Designing an antibody Fv against an FHA domain-containing protein

How does an antibody grip a surface on which greasy side chains lie among charged and polar ones? Covering nonpolar groups is generally favorable, but a polar group that loses its water needs a new partner. That is the problem posed by the strands and loops of this site on an FHA domain-containing protein from an endosymbiont of Galathealinum brachiosum. All structures and binding outcomes described here are computational estimates, and none has been measured.

Target sequence, possibly one domain of the protein: MIKVSGSSMARIIQSENGQLTRQYFLKENHVSIGRSTTNLIQLDDTVISSNHAEIFIERDHHGNDIYFLMDLNSKNGSFINKDKVSCKQLKHKDRIRFGHQTFTFIDDKEYLKQNNNEKISQ

Starting heavy and light variable domains: VH: EVQLVESGGGLVQPGGSLRLSCSASGFTFNRYYMHWVRQVPGKGLVWISFTTGRNNFKAYADSVRGRFIISRDNAKNTLYLEMNNLRGEDTAVYYCARGLFREGDWGQGTLVTVSS VL: DIQLTQSPDSLAVSLGERATINCKSSQSLLASDRKINLLNWYQQRPGQPPRLLIHWATTRESGVPDRFSGSGFGTDFTLTITSLQAEDVAIYYCQQIYSPPYTFGQGTKLEIK

Predicted structure:
């Protein structure tokens, strides 16, 4: 079970054999992703573009924080739940792929709600 | 108060070059995507280019790719457009704009005229 | 490239009456489950820069009168102006912000009849 740390409201994670192996907290309004060292999330994978994608926070018309994944015209594309995307809202537990790298998007507000509901039902 | 002020427009001959500037104030410049949009007098709006807040990714319309270079200096709160090999069809008012989602702020524009 | 086609190209409407401007996209602009469509509407009065009226197809910008409203889904979008006033004379543009190049519609000129 992954716990919220710091001031981040969301993150992307990787796991192997049920163990967390990588975690990136989405702490800024714009979180750049790519092979280049100038990205906030650097991914060392030859099929990932130097500047591949960006995750950013917006507000919906009810004032709730929502997260978007935007592909920066990458060579091999960005994918959410197997679908190639240009710009799409991320939802809690979405599977994200860049090249050979697959992540799960965790919305910490939704994670905490699920844990609270679990505690109440016990 | 968000303010965007374009400058550097003028008359230039075909094949010439010109650099536009957009001075920004009233917001944290490096947190925002910045765009150039142009408008031929009497015609519609045409998107030209953007750069990300960190200036690490740039995109261009096909009509200007290879001739125009967008850049920004986050220390000076200034957006630039270097225009090379100018053609008659590049004659337009050029606007800078902050972000496309919620902040839709635009400058007043600067006129570029490409004529012999 | 995503193409946006506005209709009509121009219209004349009497003061106090309703104007309707349509924008059709060559592909879906949907970015969430039926809620967020990445399309903006702009007003451009003569001699002025564009002014953002509506973002994400339906959300009115601060300071925009409530007689302006946006609707639509996927590929078909509408800007509606009720109780038309003299200051509403302008050219109106839709723009997709789904993917670069961030194309505009050709514009719709609104005049008072």
């Amino acid at each position: 079970m992954i716990k919220v740390s710091g001031s981040s409201m969301a993150r992307i994670i990787q796991s192997e054999n049920g163990q967390l192996t990588r975690q990136y907290f989405l702490k800024e309004n714009h979180v750049s992703i790519g092979r280049s060292t100038t990205n906030l999330i650097q991914l060392d994978d030859t099929v990932i573009s130097s500047n591949h994608a960006e995750i950013f926070i917006e507000r919906d018309h009810h004032g709730n924080d929502i997260y978007f994944l935007m592909d920066l015209n990458s060579k091999n594309g960005s994918f959410i739940n197997k679908d190639k995307v240009s710009c799409k809202q991320l939802k809690h537990k979405d599977r994200i792929r860049f090249g050979h790298q697959t992540f799960t998007f965790i919305d910490d507000k939704e994670y905490l709600k699920q844990n609270n509901n679990e505690k109440i039902s016990q | 108060e968000v303010q965007l002020v374009e400058s550097g427009g003028g008359l230039v001959q075909p094949g010439g070059s010109l650099r536009l500037s957009c001075s920004a104030s009233g917001f944290t410049f490096n947190r925002y995507y910045m765009h150039w949009v142009r408008q031929v007098p009497g015609k519609g709006l045409v998107w030209i280019s953007f750069t990300t807040g960190r200036n690490n990714f740039k995109a261009y319309a096909d009509s200007v790719r290879g001739r125009f270079i967008i850049s920004r200096d986050n220390a000076k709160n200034t957006l630039y457009l270097e225009m090379n090999n100018l053609r008659g069809e590049d004659t337009a008012v050029y606007y800078c704009a902050r972000g496309l989602f919620r902040e839709g702020d635009w400058g007043q524009g600067t006129l570029v005229t490409v004529s012999s | 490239d995503i193409q946006l086609t506005q209709s009509p190209d121009s219209l004349a409407v009497s003061l106090g009456e309703r104007a309707t401007i349509n924008c059709k996209s060559s592909q879906s602009l949907l970015a969430s489950d039926r809620k967020i469509n990445l399309l903006n509407w702009y007003q451009q009065r003569p001699g002025q820069p564009p002014r953002l009226l509506i973002h994400w197809a339906t959300t009115r910008e601060s300071g925009v009168p409530d007689r302006f409203s946006g609707s639509g889904f996927g590929t078909d979008f509408t800007l509606t102006i009720t109780s038309l006033q003299a200051e509403d004379v302008a050219i109106y543009y839709c723009q997709q912000i789904y993917s670069p190049p961030y194309t505009f519609g050709q514009g719709t000129k609104l005049e008072i009849k």

Residues are numbered sequentially along each chain, without a standard antibody scheme. Binder residues are labelled heavy or light. Each variant is built on and compared with the current lead, the best design so far.

Variant 1. Light A31S and light D33Y together are strongly disfavored by the calculation. In the starting CDR-L1, light Ala31 forms a backbone-to-backbone hydrogen bond with target Gln89, and light Asp33 makes a salt bridge with target Lys91. The variant has no reliable pose, so its contacts are unknown. Tyrosine cannot supply the negative charge, a plausible cost, although the serine may also contribute.

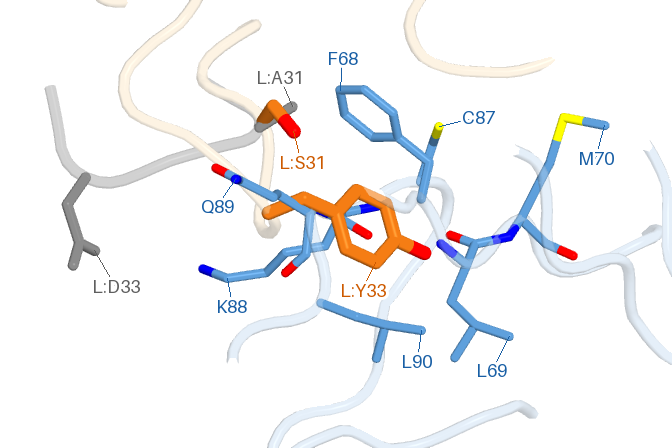
Light D33Y and A31S, overlaid on the earlier pose near target Phe68, Gln89 and Leu90, with old side chains gray, new ones orange and target residues blue. The close-ups each come from a single predicted structure, whose polar contacts are dashed; a bond that most other predictions lack is treated as absent in the text.

Variant 2. With heavy R102K and light Y98K, the modelled interaction gets much weaker. Heavy Arg102 in CDR-H3 normally forms a salt bridge with target Glu58, lies against target Arg59 and hydrogen-bonds to its backbone. Light Tyr98 in CDR-L3 rests on target Ser86. No dependable pose emerges for the variant. Lysine keeps arginine's charge without its flat, multi-donor head, and it lacks tyrosine's ring, so either substitution could be responsible.

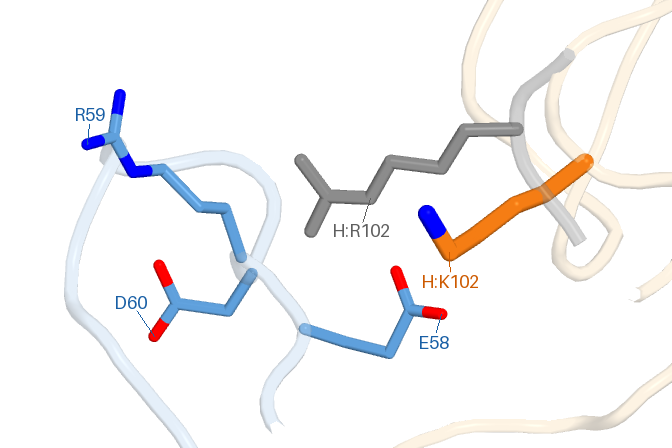
Heavy R102K, overlaid on the earlier pose beside target Glu58, Arg59 and Asp60.

Variant 3. Pairing heavy Y33T with light S32D is expected to give a far weaker binder. Heavy Tyr33 in CDR-H1 covers target His30, Glu54 and Met70 and hydrogen-bonds to Glu54, while light Ser32 touches target Gln89. The variant cannot be placed with confidence. Threonine is probably too short to span the same patch, and aspartate adds a charge next to light Asp33, but these effects are not separated.

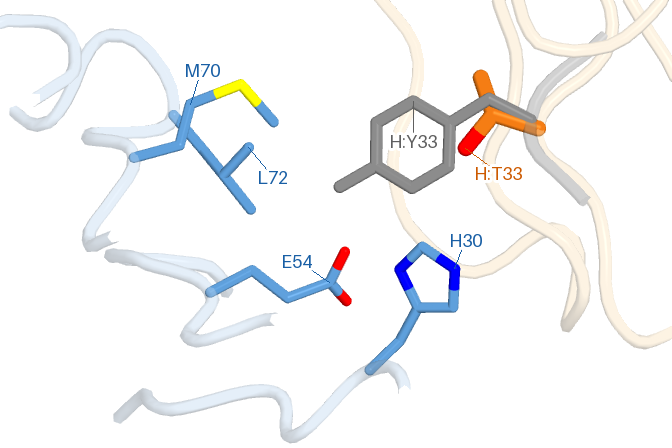
Heavy Y33T, overlaid on the earlier pose near target His30, Glu54, Met70 and Leu72.

Variant 4. Heavy R54M alone is predicted to be deleterious. Heavy Arg54 in CDR-H2 lies against target Leu40, and methionine might seem a natural partner for leucine. Yet the variant's pose is uncertain, which suggests that arginine offers more than a nonpolar stem, perhaps through its polar tip.

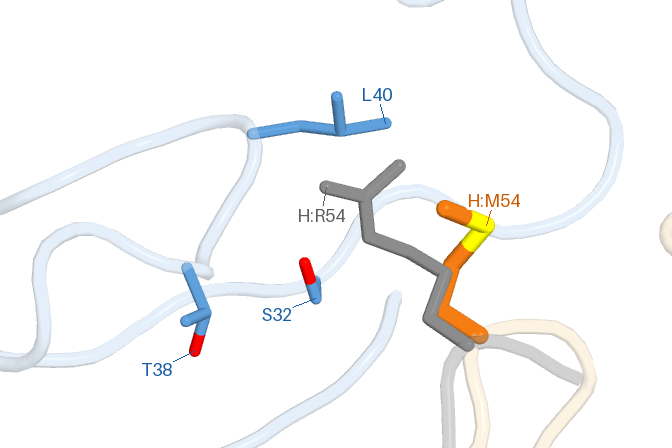
Heavy R54M with target Ser32, Thr38 and Leu40.

Variant 5. The calculation strongly disfavors light A31W. Light Ala31 bonds to target Gln89 through its backbone, which requires the two chains to approach closely. No trustworthy pose is found with tryptophan. A reasonable inference is that the large indole does not fit at such close range.

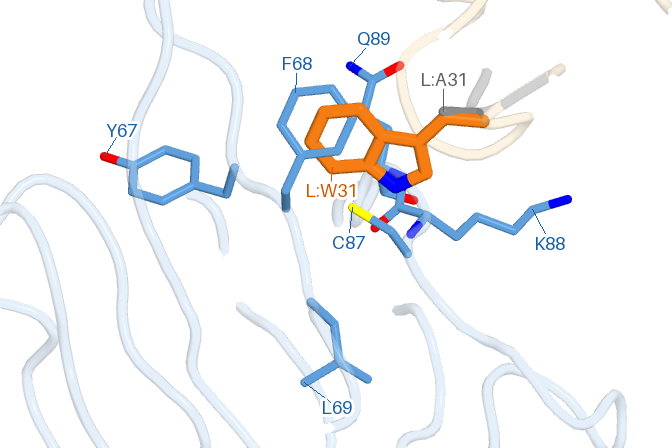
Light A31W, overlaid on the earlier pose near target Tyr67, Phe68, Cys87 and Gln89.

Variant 6. Heavy R31N combined with light W56N makes the modelled interaction far weaker. In the current lead, the backbone of heavy Arg31 hydrogen-bonds to target His30, and light Trp56 in CDR-L2 spreads over target Glu58, Ile66 and Phe68. The new binding geometry is unresolved. Asparagine could in principle keep a backbone bond but cannot replace a broad aromatic face, making the tryptophan the likelier loss, though it is not tested alone.

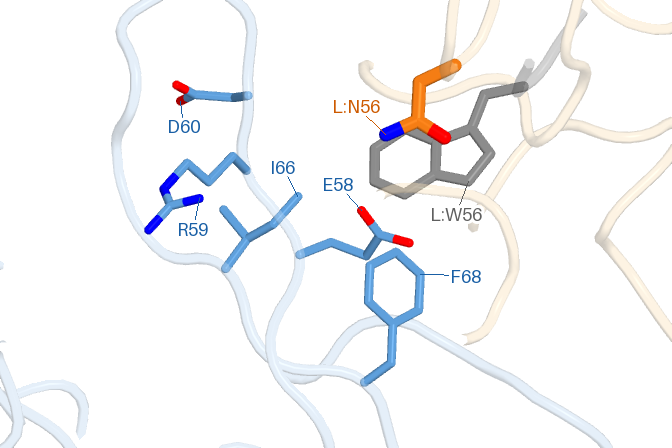
Light W56N with target Glu58, Ile66 and Phe68.

Variant 7. Heavy F57Y with heavy F101M is predicted to be beneficial. Heavy Tyr57 in CDR-H2 keeps phenylalanine's packing against target Asn51 and Leu72 and adds a hydrogen bond to the Leu72 backbone, as its new hydroxyl would allow. Heavy Met101 retains contact with target Phe56 and Glu58 and also reaches target Phe68. Either could account for the gain, and both pass into the current lead.

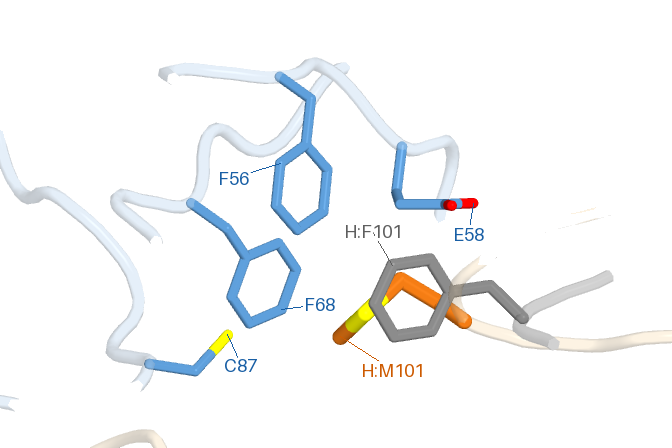
Heavy F101M with target Phe56, Glu58, Phe68 and Cys87.

Variant 8. A much weaker binder is expected from light I36V plus light Y98T. Light Ile36 in CDR-L1 leans on target Phe68, and light Tyr98 both packs against target Ser86 and makes a backbone hydrogen bond to it. The variant yields no convincing pose. Both substitutions shrink a contacting side chain, so lost packing is a plausible cause.

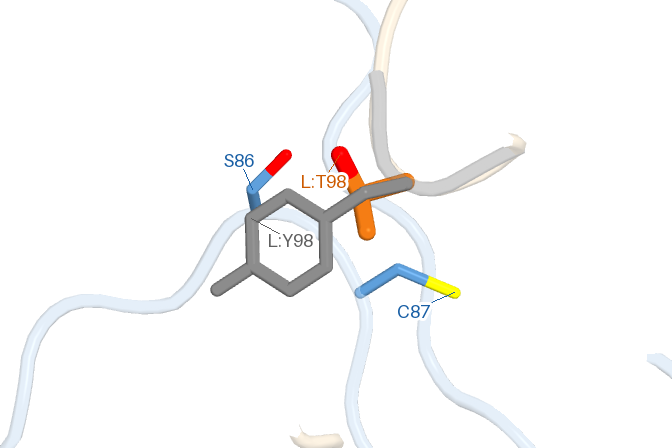
Light Y98T, overlaid on the earlier pose beside target Ser86 and Cys87.

Variant 9. Light P100I is strongly favored by the calculation. Light Pro100 in CDR-L3 has no persistent target contact, whereas isoleucine packs against target Leu72 and Asn73. Elsewhere, heavy Leu100 gains contact with target His30, and light Tyr98 loses its backbone bond to target Ser86. The branched side chain seems to fill unused space, and removing proline may also let the loop adjust. This variant becomes the current lead.

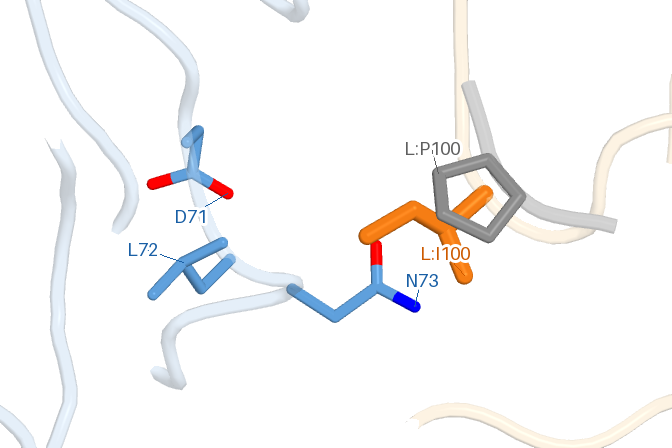
Light P100I with target Asp71, Leu72 and Asn73.

Variant 10. When heavy R31N is paired with heavy M101F, the modelled interaction gets stronger. Heavy residue 31 only grazes target Asn29 and His30, as either arginine or asparagine. Heavy Met101 by now contacts target Phe56 and Cys87, and the restored phenylalanine extends this to Glu58 and Phe68. Heavy Arg102 gains packing on target Glu58 and a bond to the target Arg59 backbone. Against that, heavy Leu100 leaves target His30 and Phe56, and heavy Glu103 nears the like-charged Glu58. The rigid ring may help seat CDR-H3, though its effect is not isolated. Both substitutions are carried forward.

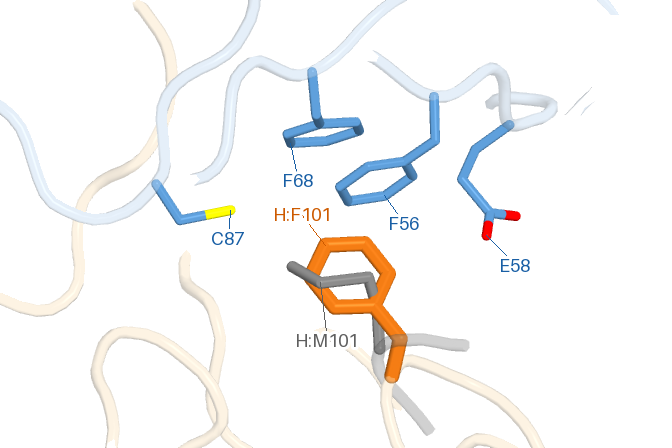
Heavy M101F with target Phe56, Glu58, Phe68 and Cys87.

Variant 11. Light Y98F is predicted to be highly deleterious. Phenylalanine still rests on target Ser86 and even gains a backbone hydrogen bond to it. Farther away, heavy Arg102 stops packing on target Glu58, heavy Glu103 moves away from that residue, and heavy Leu100 meets target Phe56 and Met70. Only a hydroxyl has been removed, so it appears to matter, but these mixed contact changes do not explain why.

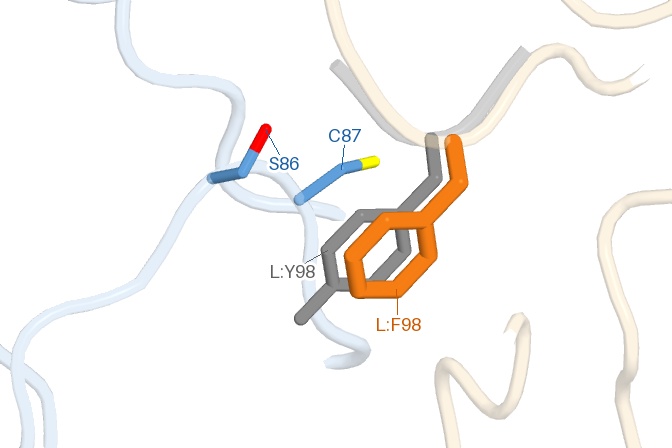
Light Y98F beside target Ser86 and Cys87.

Variant 12. Heavy F101M together with light Y98F is expected to be a weaker binder. Light Phe98 stays on target Ser86. Heavy Met101 keeps target Phe68 and Cys87 but gives up Phe56 and Glu58, while heavy Leu100 picks up Phe56. Heavy Arg102 loses its packing on Glu58 and its bond to the target Arg59 backbone. The predicted penalty is smaller than for Y98F alone, so methionine cannot simply be assigned an added cost.

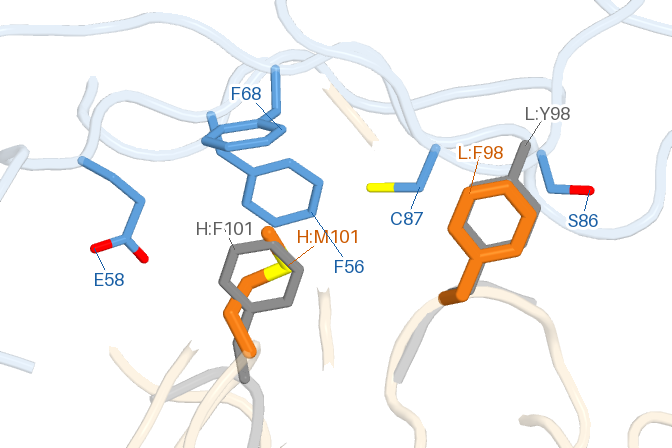
Heavy F101M and light Y98F with target Phe56, Glu58, Phe68, Ser86 and Cys87.

Variant 13. Heavy L100F with light S99A is disfavored by the calculation. Neither leucine nor phenylalanine at heavy 100 holds a steady target contact, and light residue 99 only brushes target Ser86 before and after. The contacts offer no explanation, although altered packing within the CDR3 loops is possible.

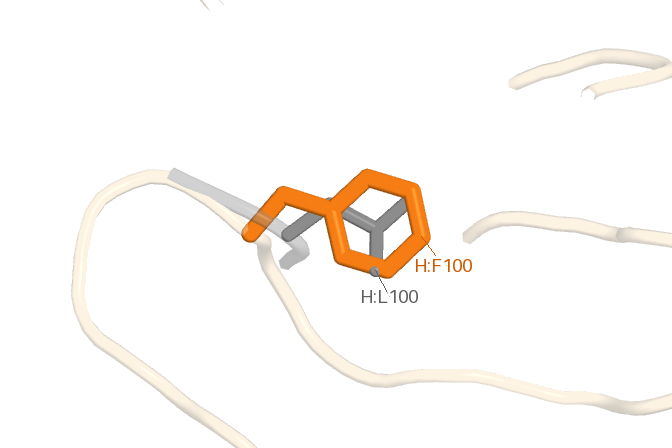
Heavy L100F, with no target residue close enough to be drawn.

Variant 14. The combination of heavy Y33R and light Y102F is predicted to be roughly neutral. Heavy Arg33 keeps contact with target His30 and Met70, adds Phe56, and replaces tyrosine's hydrogen bond to target Glu54 with a salt bridge. Light Phe102 in CDR-L3 packs on target Met70, which the tyrosine only skims, and heavy Phe101 reaches it too. Arginine seems able to do tyrosine's job, unless the two substitutions offset each other. The current lead is retained.

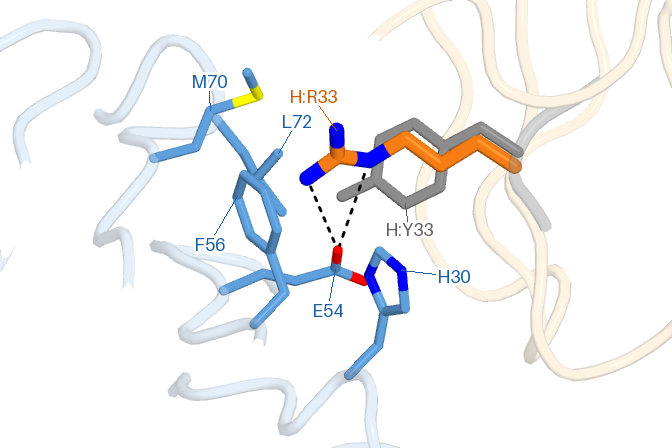
Heavy Y33R with target His30, Glu54, Phe56, Met70 and Leu72.

Variant 15. Heavy R54K and heavy F101M together weaken the modelled interaction. In the current lead, heavy Arg54 packs on target Leu40 and hydrogen-bonds to the target Thr38 backbone, whereas lysine makes only glancing contact with target Glu28 and Leu40. Heavy Met101 keeps phenylalanine's partners, but heavy Arg102 again loses its packing on target Glu58 and its bond to the target Arg59 backbone, while heavy Leu100 gains target Phe56 and Met70. Both substitutions may contribute, and neither is kept.

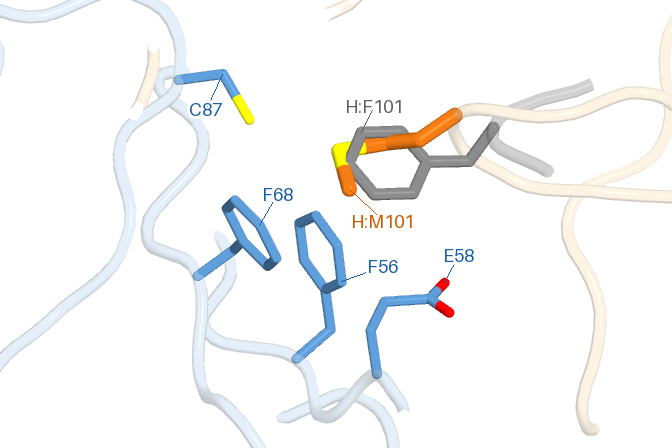
Heavy F101M with target Phe56, Glu58, Phe68 and Cys87.

The best design overall is variant 10, which differs from the start by heavy R31N, heavy F57Y and light P100I. Its interface is modelled with confidence, and it is expected to be a much stronger binder than the starting Fv.

Final sequences: VH: EVQLVESGGGLVQPGGSLRLSCSASGFTFNNYYMHWVRQVPGKGLVWISFTTGRNNYKAYADSVRGRFIISRDNAKNTLYLEMNNLRGEDTAVYYCARGLFREGDWGQGTLVTVSS VL: DIQLTQSPDSLAVSLGERATINCKSSQSLLASDRKINLLNWYQQRPGQPPRLLIHWATTRESGVPDRFSGSGFGTDFTLTITSLQAEDVAIYYCQQIYSIPYTFGQGTKLEIK

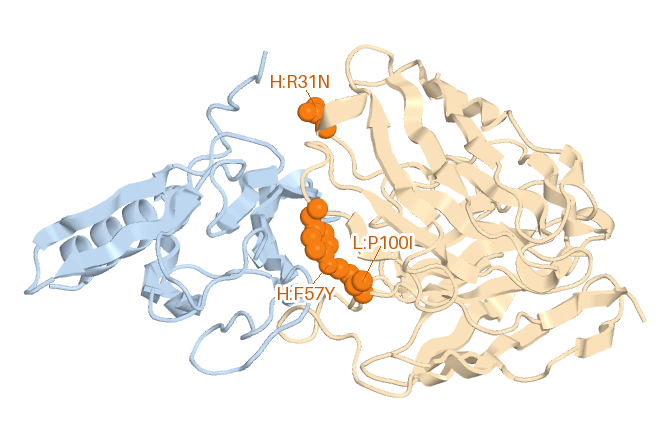
The whole final complex, with the target pale blue, the binder pale orange and side chains that differ from the start as orange spheres.

For this target, the predictions favor broad nonpolar cover with well-placed polar partners. Heavy Phe101, light Trp56 and light Ile36 cover the patch formed by target Phe56, Ile66 and Phe68, and light Leu38 meets target Cys87. Aromatic rings suit heavy 101 and light 56, although methionine at heavy 101 also appears in one favored variant. Around target Leu72 and Asn73, the model prefers isoleucine at light 100, the clearest single gain, and accommodates tyrosine at heavy 57.

On the polar side, the favored design places a long hydrogen-bond donor at heavy 33 for target Glu54, tyrosine or possibly arginine. It keeps arginine at heavy 54 by target Thr38 and Leu40, heavy Asn56 bonded to target Asn51, heavy Arg102 paired with target Glu58, and light Asp33 paired with target Lys91. Single substitutions argue against bulk at light 31, methionine at heavy 54 and removing the hydroxyl of light Tyr98. Paired substitutions suggest, less firmly, avoiding shorter side chains at the packing positions and lysine in place of either interface arginine.